The target is FHA domain protein from Butyrivibrio crossotus, and the binder is a nanobody.

Target sequence: MDSESLNKRGYIEGIRGVYAGYIIELEQGEQLIIGSSGSEANLVIRSDNVSSMHCVITCNGIVGSYIVTDFSKEGTYLSDGTRLSYGNPAIVPANTIVYIGDIENAFKVR

Starting design, which is the baseline at the outset: QVQLQESGGGLVQAGGSLRLSCAASGNISSIRSMGWYRQAPGKEREFVASILRNGLIIYADSVKGRFTISRDNAKNTVYLQMNSLKPEDTAVYYCAVSTRLDLPPRESDHYWGQGTQVTVSS

The two are predicted to dock like this:
């Protein structure tokens, strides 16, 4: 069994904003918590357009997809124009761009 | 109040590998992240990689796929495995720790090691 068939890690690339040019690595089950408050989030974006606990991203290493759950006032949006429903986990395929509040804070789930 | 000891630098040919180590001592319970920055001559210090206290790992895009950061919690030591080295990787590499998670890596204040020279010849 090769390591790619057991892909357990996710990679989230900062496309625009303060994390542009950075790659965040997630293990299976690990949560990326994006928000404007360091007491609530483990990836901090200080912006008026970002809630203190804005969204949570986890990877699904079995199928190479991600689960994104919005908890924001301002919205979490996908590159196809979809605004995620508050509190409802959404399956997001690899290579989708996720916007945090507005177009200036963008991440690509790989 | 946190002391950092780096090791593992040196001279290597392009395409080669090096492994850097950084051991932390002192008030280690306050550490929220451990990682590596580098500074080439005439350039500003730049982020390379870090491990946050919750295990989250962040890389600069320029090193992802070539560099791997890891941590030995029993030894309070962080490692940077550097593969496929390029002349552009030549720099003084600094071990860095932060007691704050509320700032992006490029804006964070850190306690710094003395640095270790990495030189990649073509």
């Amino acid at each position: 069994m090769d390591s790619e068939s057991l892909n357990k890690r996710g990679y989230i690339e900062g496309i625009r904003g303060v994390y542009a040019g950075y790659i965040i690595e997630l293990e299976q089950g690990e949560q990326l918590i994006i928000g404007s408050s360091g007491s609530e989030a483990n990836l901090v974006i200080r912006s008026d357009n970002v809630s203190s606990m804005h969204c949570v991203i986890t990877c699904n290493g079995i199928v190479g997809s991600y689960i994104v759950t919005d908890f924001s006032k301002e919205g979490t949006y996908l590159s196809d124009g979809t605004r995620l429903s508050y509190g409802n986990p959404a399956i997001v395929p690899a290579n989708t761009i996720v916007y945090i509040g507005d177009i200036e804070n963008a991440f690509k789930v790989r | 109040q946190v002391q950092l000891q780096e090791s593992g630098g040196g001279l290597v040919q392009a395409g080669g590998s090096l492994r850097l180590s950084c051991a932390a001592s002192g008030n280690i319970s306050s550490i929220r992240s451990m990682g590596w920055y580098r500074q080439a001559p005439g350039k500003e210090r730049e982020f390379v990689a870090s491990i946050l206290r919750n295990g989250l790992i962040i890389y600069a895009d320029s090193v992802k796929g070539r560099f791997t950061i890891s941590r030995d919690n029993a030894k309070n030591t962080v490692y940077l495995q550097m593969n496929s080295l390029k002349p552009e990787d030549t720099a003084v590499y600094y071990c860095a720790v932060s007691t704050r998670l509320d700032l992006p890596p490029r804006e964070s204040d850190h306690y710094w090691g003395q640095g270790t020279q990495v030189t990649v010849s073509s």

Every structure and every binding outcome described here is a computer prediction; none has been measured in the laboratory.

## Arg106Phe

Problem: Arg106 sits in the binder's CDR3. What happens when its long, charged side chain is exchanged for an aromatic ring by the edit Arg106Phe?

Solution: The edited design is predicted to bind better, and it becomes the baseline. Arg106 had hydrogen-bonded through its side chain to the backbone of the target's Val18 and Ala20, while lying against Tyr22. Phe106 gives up those hydrogen bonds and packs on the target's Val18, Tyr19 and Tyr22 instead. Next to it, the binder's Glu107 gains contact with Val18, though Pro105 loses Tyr19 and Tyr22. A likely reason for the gain is that a greasy ring suits this partly aromatic patch better than a charged chain does.

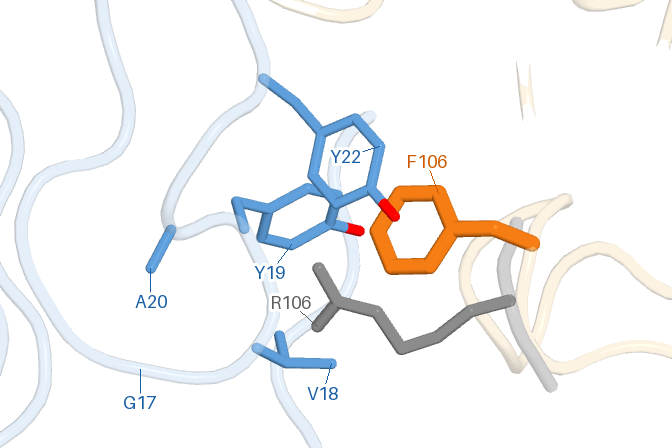
Arg106Phe in close-up, with the old side chain in gray, the new one in orange and the target's Gly17, Val18, Tyr19, Ala20 and Tyr22 in blue. Throughout, dashed lines are the polar contacts of just the one model drawn; a bond that most other predictions lack is treated as absent in the text.

## Leu103Phe

Problem: Also in CDR3, Leu103 makes only a light contact with the target's Arg46. Does a larger, aromatic side chain do more there, as in Leu103Phe?

Solution: This design scores below the baseline, which stays as it was. Phe103 leaves Arg46 and grazes the target's Val18, Tyr19 and Tyr22. The binder's Asp102 now packs on Arg46, but Phe106 loses Val18 and Tyr19, and Leu56 loses Leu43. The new ring probably crowds the patch that Phe106 was already using, so little is gained and good packing is lost.

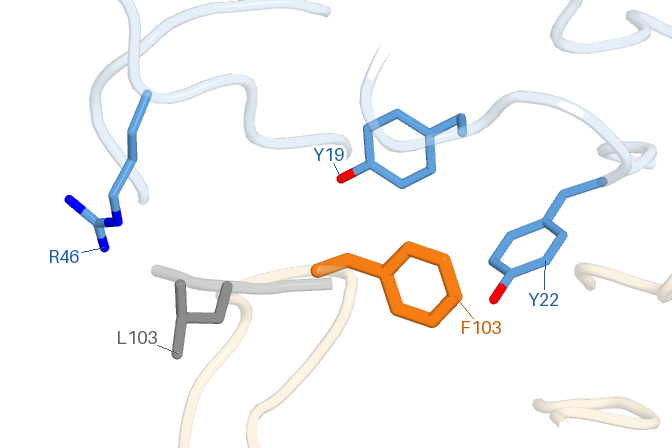
Leu103Phe in close-up, with the target's Tyr19, Tyr22 and Arg46.

## Leu52Tyr

Problem: Leu52, in CDR2, lies at the margin of the interface. Can it be enlarged to a tyrosine by Leu52Tyr?

Solution: Binding is predicted to be far worse, and the edit is dropped. Leu52 had no more than a slight contact with the target's Asn42, yet with Tyr52 the model no longer places the binder reliably. So small a contact cannot account for so large a loss. One inference is that the bulkier side chain does not fit in this part of CDR2.

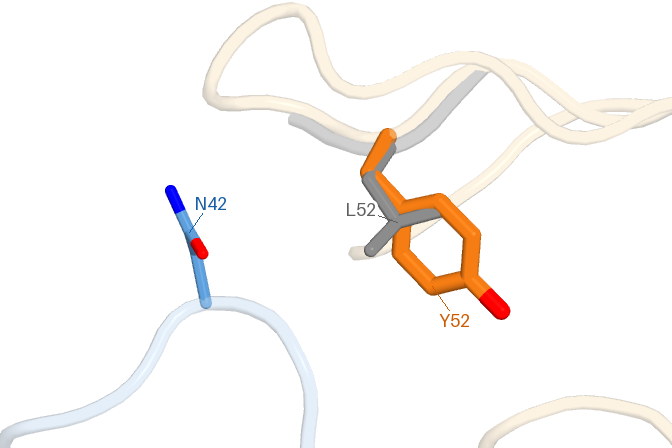
Leu52Tyr in close-up, the variant laid onto the earlier design's pose, with the target's Asn42.

## Leu56Phe with Arg100Trp

Problem: Two edits come together here: Leu56Phe in CDR2 and Arg100Trp in CDR3. How does the binder fare with two added aromatic rings?

Solution: Far worse, according to the prediction, so the baseline is kept. Leu56 had been packed among the target's Ile24, Leu32, Asn42 and Leu43, whereas Arg100 had no lasting contact with the target. With both edits in place, no dependable binding pose is found. A ring may be too large for the site that held Leu56, but the two edits were not separated, so the blame cannot be assigned.

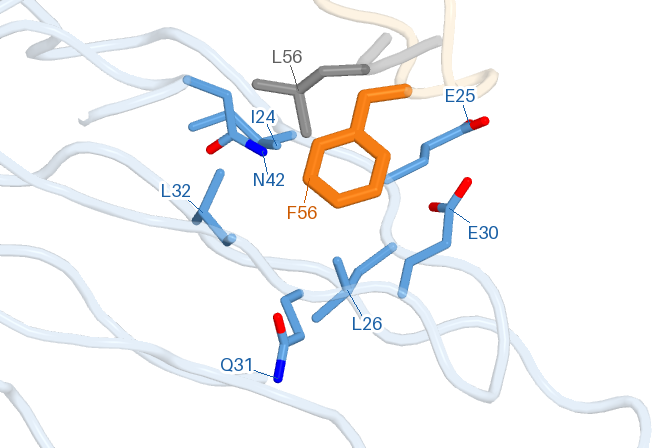
Leu56Phe in close-up, with the target's Ile24, Glu25, Leu26, Glu30, Gln31, Leu32 and Asn42.

## Tyr59Leu with Asp102Gly

Problem: Tyr59Leu removes an aromatic side chain from CDR2, and Asp102Gly removes a charged one from CDR3. Can the binder spare both?

Solution: The pair is predicted to diminish binding greatly, and neither edit is carried forward. In the baseline, Tyr59 pairs backbone to backbone with the target's Ile23, and Asp102 lightly touches Val44 and Arg46. The edited design has no trustworthy pose. Losing a negative charge near Arg46 may contribute, as may losing the tyrosine ring, but this design cannot tell them apart.

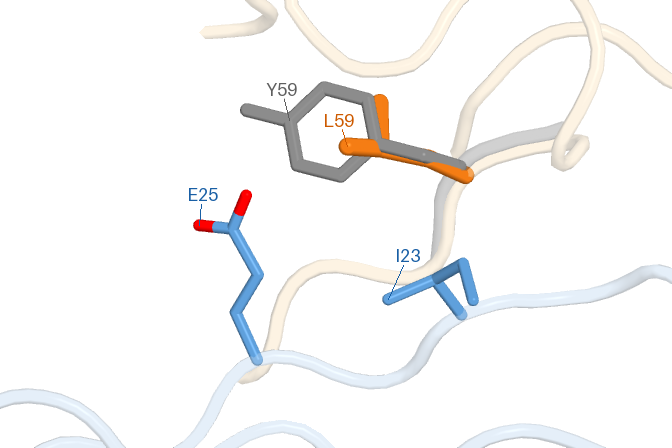
Tyr59Leu in close-up, with the target's Ile23 and Glu25.

## Asn54Ser

Problem: Asn54, in CDR2, just reaches the target's Asn42. What does the smaller polar side chain of Asn54Ser do in its place?

Solution: It is predicted to boost binding, and the design with Ser54 is the new baseline. The contacts hardly change: Ser54 still touches Asn42 lightly and adds an equally light touch on the target's Glu30. They do not really explain the gain. At most, they suggest that a small polar residue is comfortable beside these polar neighbours.

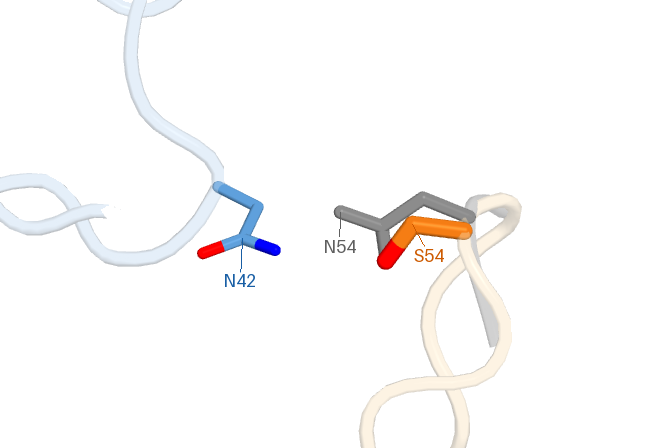
Asn54Ser in close-up, with the target's Asn42.

## Phe106His

Problem: Phe106 packs on the target's Val18, Tyr19 and Tyr22. Would histidine, a smaller and more polar ring, serve as well in Phe106His?

Solution: No; the design scores far below the baseline, which does not change. His106 keeps no steady contact with the target, so all three packing partners are lost. Asp102 gains packing on Arg46, while Leu101 loses its contact with Gly38. Being aromatic is apparently not enough here, and the greater polarity of histidine is a plausible reason.

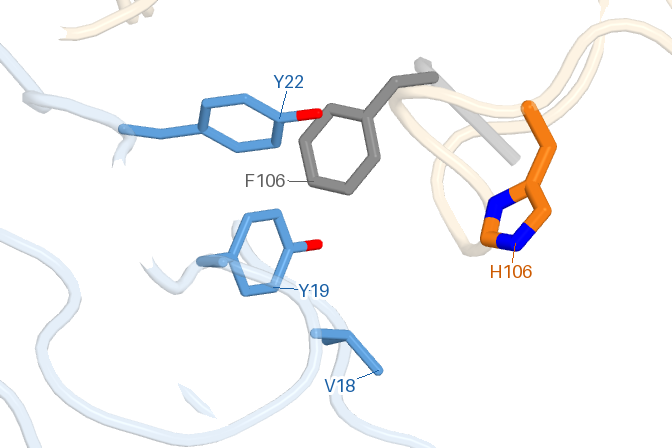
Phe106His in close-up, with the target's Val18, Tyr19 and Tyr22.

## Leu103Tyr

Problem: Position 103 of CDR3 comes up again, now with a ring that carries a hydroxyl group. What does Leu103Tyr do beside the target's Arg46?

Solution: This design is predicted to bind better than the baseline and takes its place. Tyr103 packs on Arg46, just as Leu103 did. Around it, the side chain of Asp102 exchanges a salt bridge with Arg46 for a hydrogen bond to the backbone of the target's Gly38, and the binder's Arg100 no longer sits close to the like-charged Arg46. Phenylalanine at this position lost Arg46, so tyrosine's polar hydroxyl may be what makes it the better ring beside a charged residue.

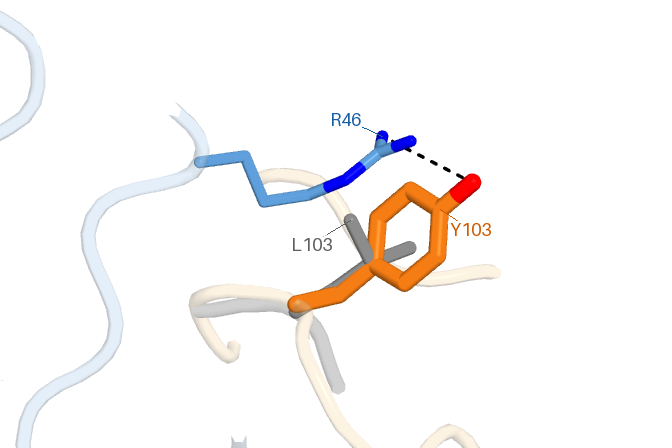
Leu103Tyr in close-up, with the target's Arg46.

## Phe106His with Ser108Asp

Problem: Phe106His returns, this time joined by Ser108Asp a little further along CDR3. Does the added negative charge alter the picture?

Solution: The double edit is predicted to bind far worse, and the baseline stands. His106 again has no steady contact, and position 108 has none before or after. Other contacts go too: Ala60 with the target's Tyr22, Asp102 with the backbone of Gly38, and Tyr103 with Arg46. Since Phe106His was harmful by itself, the lost hydrophobic packing is a likely cause; Asp108 does not rescue it, and its own effect remains unknown.

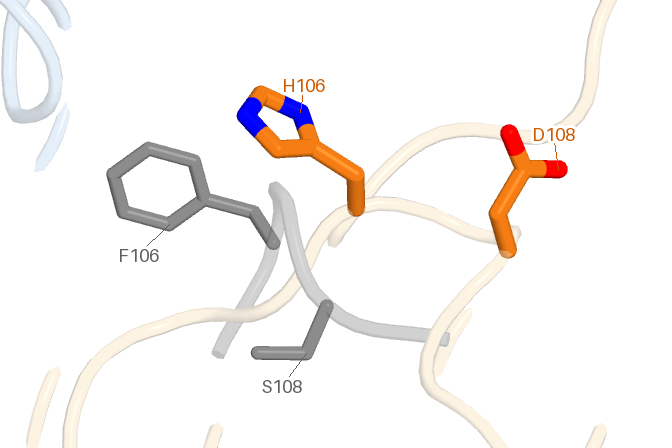
Phe106His and Ser108Asp in close-up, the old binder laid onto the new pose, with no target residue close enough to be drawn.

## Ile58Gly

Problem: Ile58 in CDR2 rests against the target's Tyr22. How much depends on that side chain, if Ile58Gly takes it away?

Solution: A great deal, it seems: the prediction is far worse binding, and Ile58 is retained. Glycine has no side chain to set against Tyr22, and the model finds no reliable pose for the edited design. The missing hydrophobic bulk is the simplest explanation, although glycine's added flexibility could also play a part.

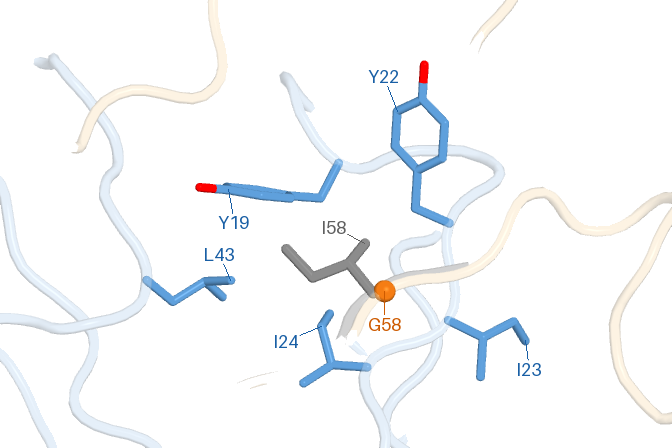
Ile58Gly in close-up, the variant laid onto the earlier design's pose, with the target's Tyr19, Tyr22, Ile23, Ile24 and Leu43.

## Ser54Leu with Glu107Leu

Problem: Ser54Leu in CDR2 and Glu107Leu in CDR3 each put a greasy side chain where a polar one stood. Does more hydrophobic surface help?

Solution: The design scores far below the baseline, and both edits are set aside. Leu54 loses the light contact that Ser54 had with the target's Asn42. Leu107 still packs on Val18, as Glu107 did, and Ala60 loses Tyr22. Leucine may be a poor match for polar Asn42, but with two edits made at once, neither can be held responsible.

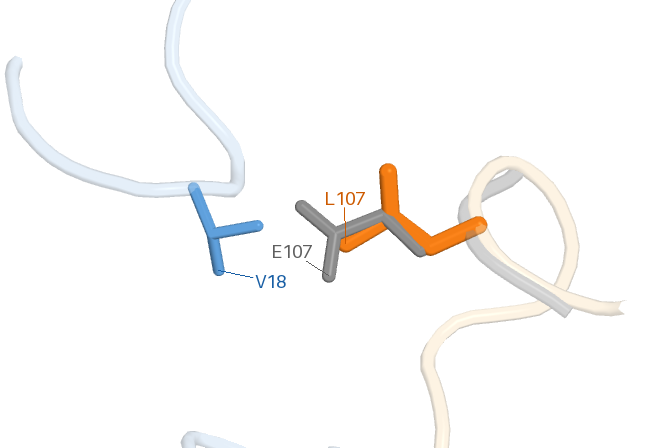
Glu107Leu in close-up, with the target's Val18.

## Leu52Phe

Problem: Tyrosine has already been tried at position 52 of CDR2. Does a ring without the hydroxyl fare differently in Leu52Phe?

Solution: It too is predicted to bind far worse, so Leu52 remains. This time there is a pose, and Phe52 touches the target's Asn42 as lightly as Leu52 did. The one recorded loss is the packing of the neighbouring Leu56 on Leu43. That is small next to the predicted drop, but as both rings fail here, their size is a reasonable suspect.

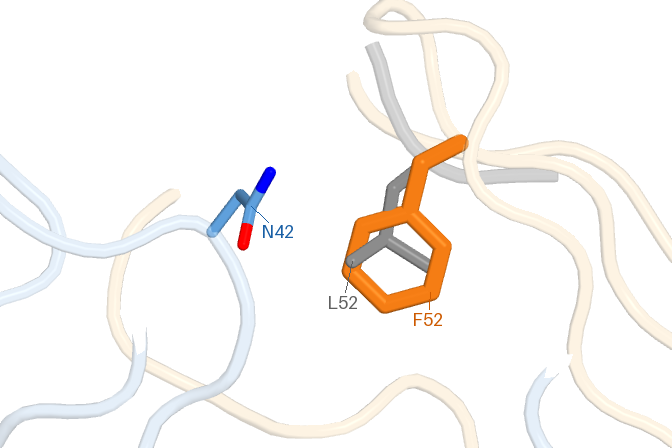
Leu52Phe in close-up, with the target's Asn42.

## Phe106Thr

Problem: What if position 106 of CDR3 carries a small side chain with no ring at all, as in Phe106Thr?

Solution: Binding is predicted to fall far below that of the baseline, which is unchanged. Thr106 makes no steady contact, and the packing on the target's Val18, Tyr19 and Tyr22 disappears. Threonine is smaller and more polar than phenylalanine, so it probably cannot cover this patch.

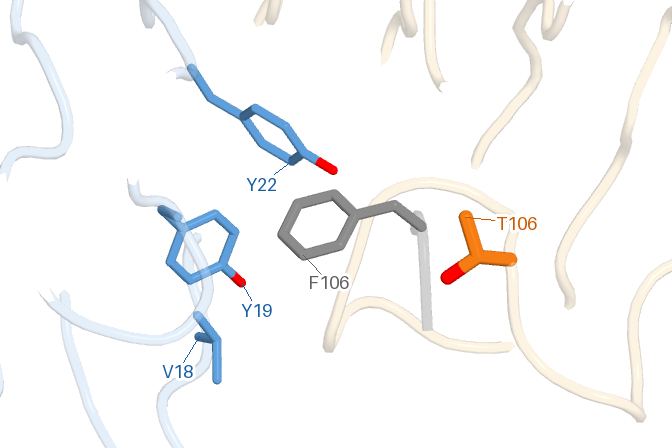
Phe106Thr in close-up, with the target's Val18, Tyr19 and Tyr22.

## Leu56Ile

Problem: Leu56 of CDR2 packs on the target's Ile24, Leu32, Asn42 and Leu43. Isoleucine is just as large and just as greasy, so is Leu56Ile a neutral exchange?

Solution: Far from it; the design is predicted to bind much worse, and the baseline keeps Leu56. Ile56 holds on to Leu32 and picks up Leu26 and Glu30, but loses Ile24, Asn42 and Leu43. Elsewhere, the backbone of Tyr103 gains a hydrogen bond to Tyr19, while Ala60 loses Tyr22 and Asp102 loses its bond to the Gly38 backbone. With size and polarity matched, the different branching of the side chain is the likely source of the misfit.

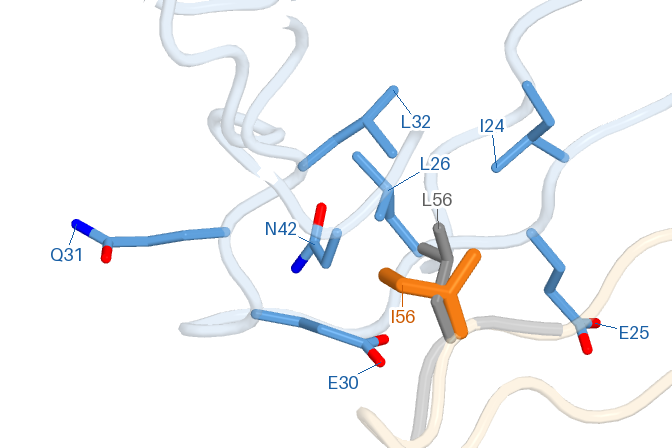
Leu56Ile in close-up, with the target's Ile24, Glu25, Leu26, Glu30, Gln31, Leu32 and Asn42.

## Tyr59Phe with Pro104Glu

Problem: Tyr59Phe strips a hydroxyl from CDR2, and Pro104Glu brings a negative charge to CDR3. Can a new charge near the target's Arg46 pay its way?

Solution: Not in this combination, which is predicted to bind far worse and is not adopted. Glu104 does form a salt bridge with Arg46, but it gives up Pro104's packing on Val18 and Tyr19. Phe59 keeps the backbone pairing with Ile23 and loses its packing on Glu25. Ala60 and Leu101 also lose contacts, though Pro105 gains Tyr19. The salt bridge evidently does not offset the damage, whose source could be either edit.

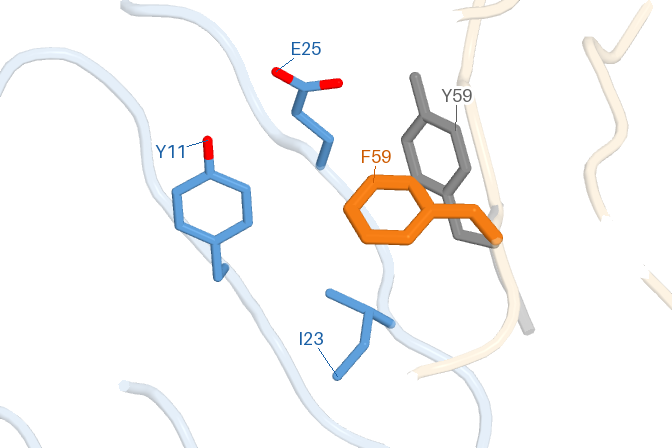
Tyr59Phe in close-up, with the target's Tyr11, Ile23 and Glu25.

## Leu56Met

Problem: Methionine is hydrophobic, unbranched and flexible. Can it adapt to the place of Leu56 in CDR2, through Leu56Met?

Solution: The prediction is again far worse binding, and Leu56 stays. No dependable pose emerges, so the packing on the target's Ile24, Leu32, Asn42 and Leu43 cannot be counted on. Hydrophobic character alone does not seem to satisfy this site; side-chain shape probably matters as well.

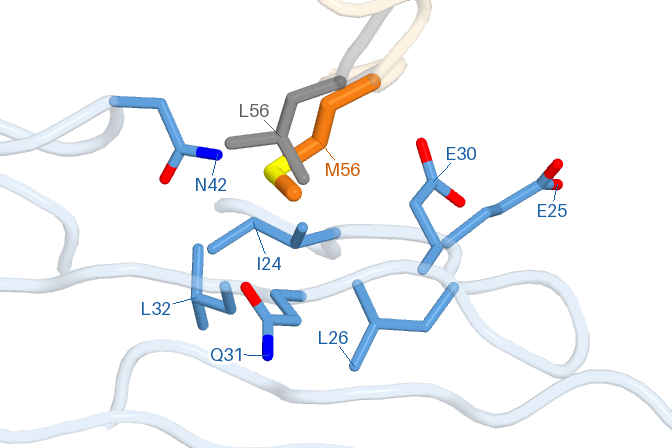
Leu56Met in close-up, with the target's Ile24, Glu25, Leu26, Glu30, Gln31, Leu32 and Asn42.

## Phe106Arg

Problem: Phe106Arg restores the arginine that the starting design carried in CDR3. Is it acceptable now that Ser54 and Tyr103 are in place?

Solution: This design scores far below the baseline, and Phe106 is kept. Arg106 does not recover its earlier hydrogen bonds and has no steady contact at all. Asp102 returns to a salt bridge with the target's Arg46 but loses the Gly38 backbone, and Tyr103 moves its packing from Arg46 to Tyr19. As with histidine and threonine, a polar side chain probably cannot replace the hydrophobic packing of phenylalanine.

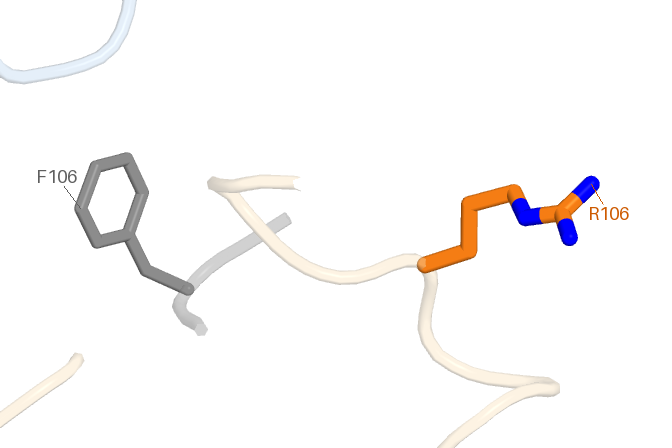
Phe106Arg in close-up, the old binder laid onto the new pose, with no target residue close enough to be drawn.

## Leu56Ile with Ile57Lys

Problem: Leu56Ile appears once more, now beside Ile57Lys, which puts a positive charge in CDR2. Does the neighbour change the result?

Solution: It does: the pair is predicted to bind better than the baseline and replaces it. Ile56 packs on the target's Glu30 and Leu32. Lys57 keeps the backbone pairing with Glu25, though it loses its packing there and lies near the like-charged Arg9. Ser54 now packs on Asn42, and Pro104 gains Arg46. Leu56Ile alone was harmful, so Lys57 makes the difference in its company. The acidic residues nearby on the target may favour a positive charge, but no salt bridge is modelled, so the contacts leave the gain partly unexplained.

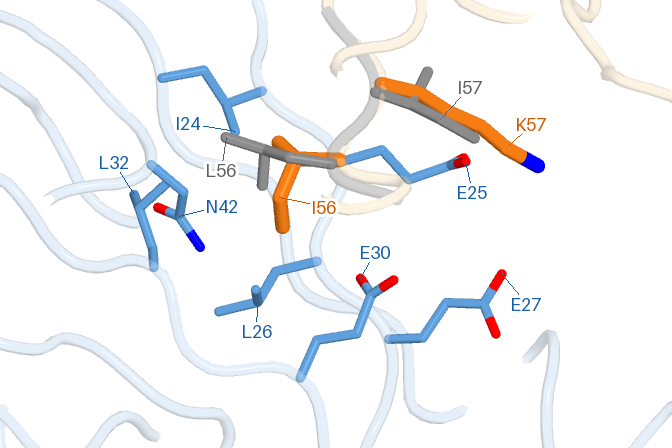
Leu56Ile and Ile57Lys in close-up, with the target's Ile24, Glu25, Leu26, Glu27, Glu30, Leu32 and Asn42.

## The best design

The last baseline is the best design overall, and it is predicted to bind far better than the starting one. It carries Asn54Ser, Leu56Ile, Ile57Lys, Leu103Tyr and Arg106Phe.

Final design: QVQLQESGGGLVQAGGSLRLSCAASGNISSIRSMGWYRQAPGKEREFVASILRSGIKIYADSVKGRFTISRDNAKNTVYLQMNSLKPEDTAVYYCAVSTRLDYPPFESDHYWGQGTQVTVSS

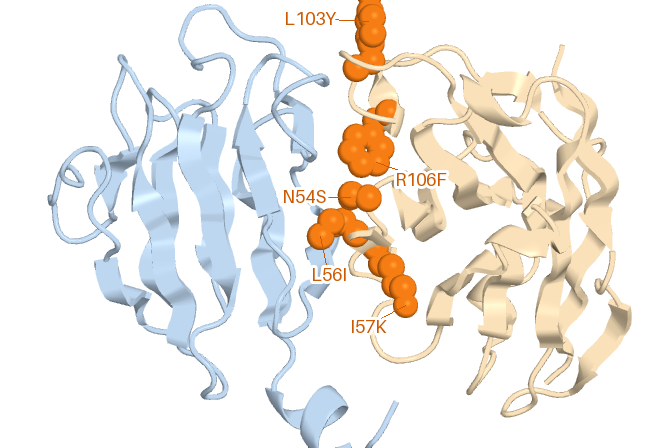
The whole final complex, with the target in pale blue, the binder in pale orange and the side chains that differ from the start as orange spheres.

## What this target wants from a binder

The predictions favor a hydrophobic aromatic residue at position 106, set against the target's Val18, Tyr19 and Tyr22. Phenylalanine is the clearest choice; histidine, threonine and arginine all lose that packing. At 103, beside Arg46, tyrosine is favored over leucine, and phenylalanine falls short.

In CDR2, Ile58 should keep its bulk against Tyr22, and glycine is to be avoided. Position 52 is best left as leucine, since both larger rings do badly. Position 54 favors small, polar serine near Asn42; leucine there is doubtful, having been tried only together with Glu107Leu.

Positions 56 and 57 are best chosen together. Leucine at 56 suits isoleucine at 57, and isoleucine at 56 suits lysine at 57. Methionine at 56 is disfavored, and phenylalanine is suspect, though it was tried only alongside Arg100Trp. Lysine at 57 beside Leu56 is untested.

Tyr59, Asp102 and Pro104 are sensible to keep. Their replacements failed only in pairs, so the importance of each is uncertain. The framework residues Phe47, Ala60, Asp61 and Lys64 also touch the target in the final model, with Asp61 and Lys64 forming salt bridges to Arg110 and Glu25, but none of them was varied.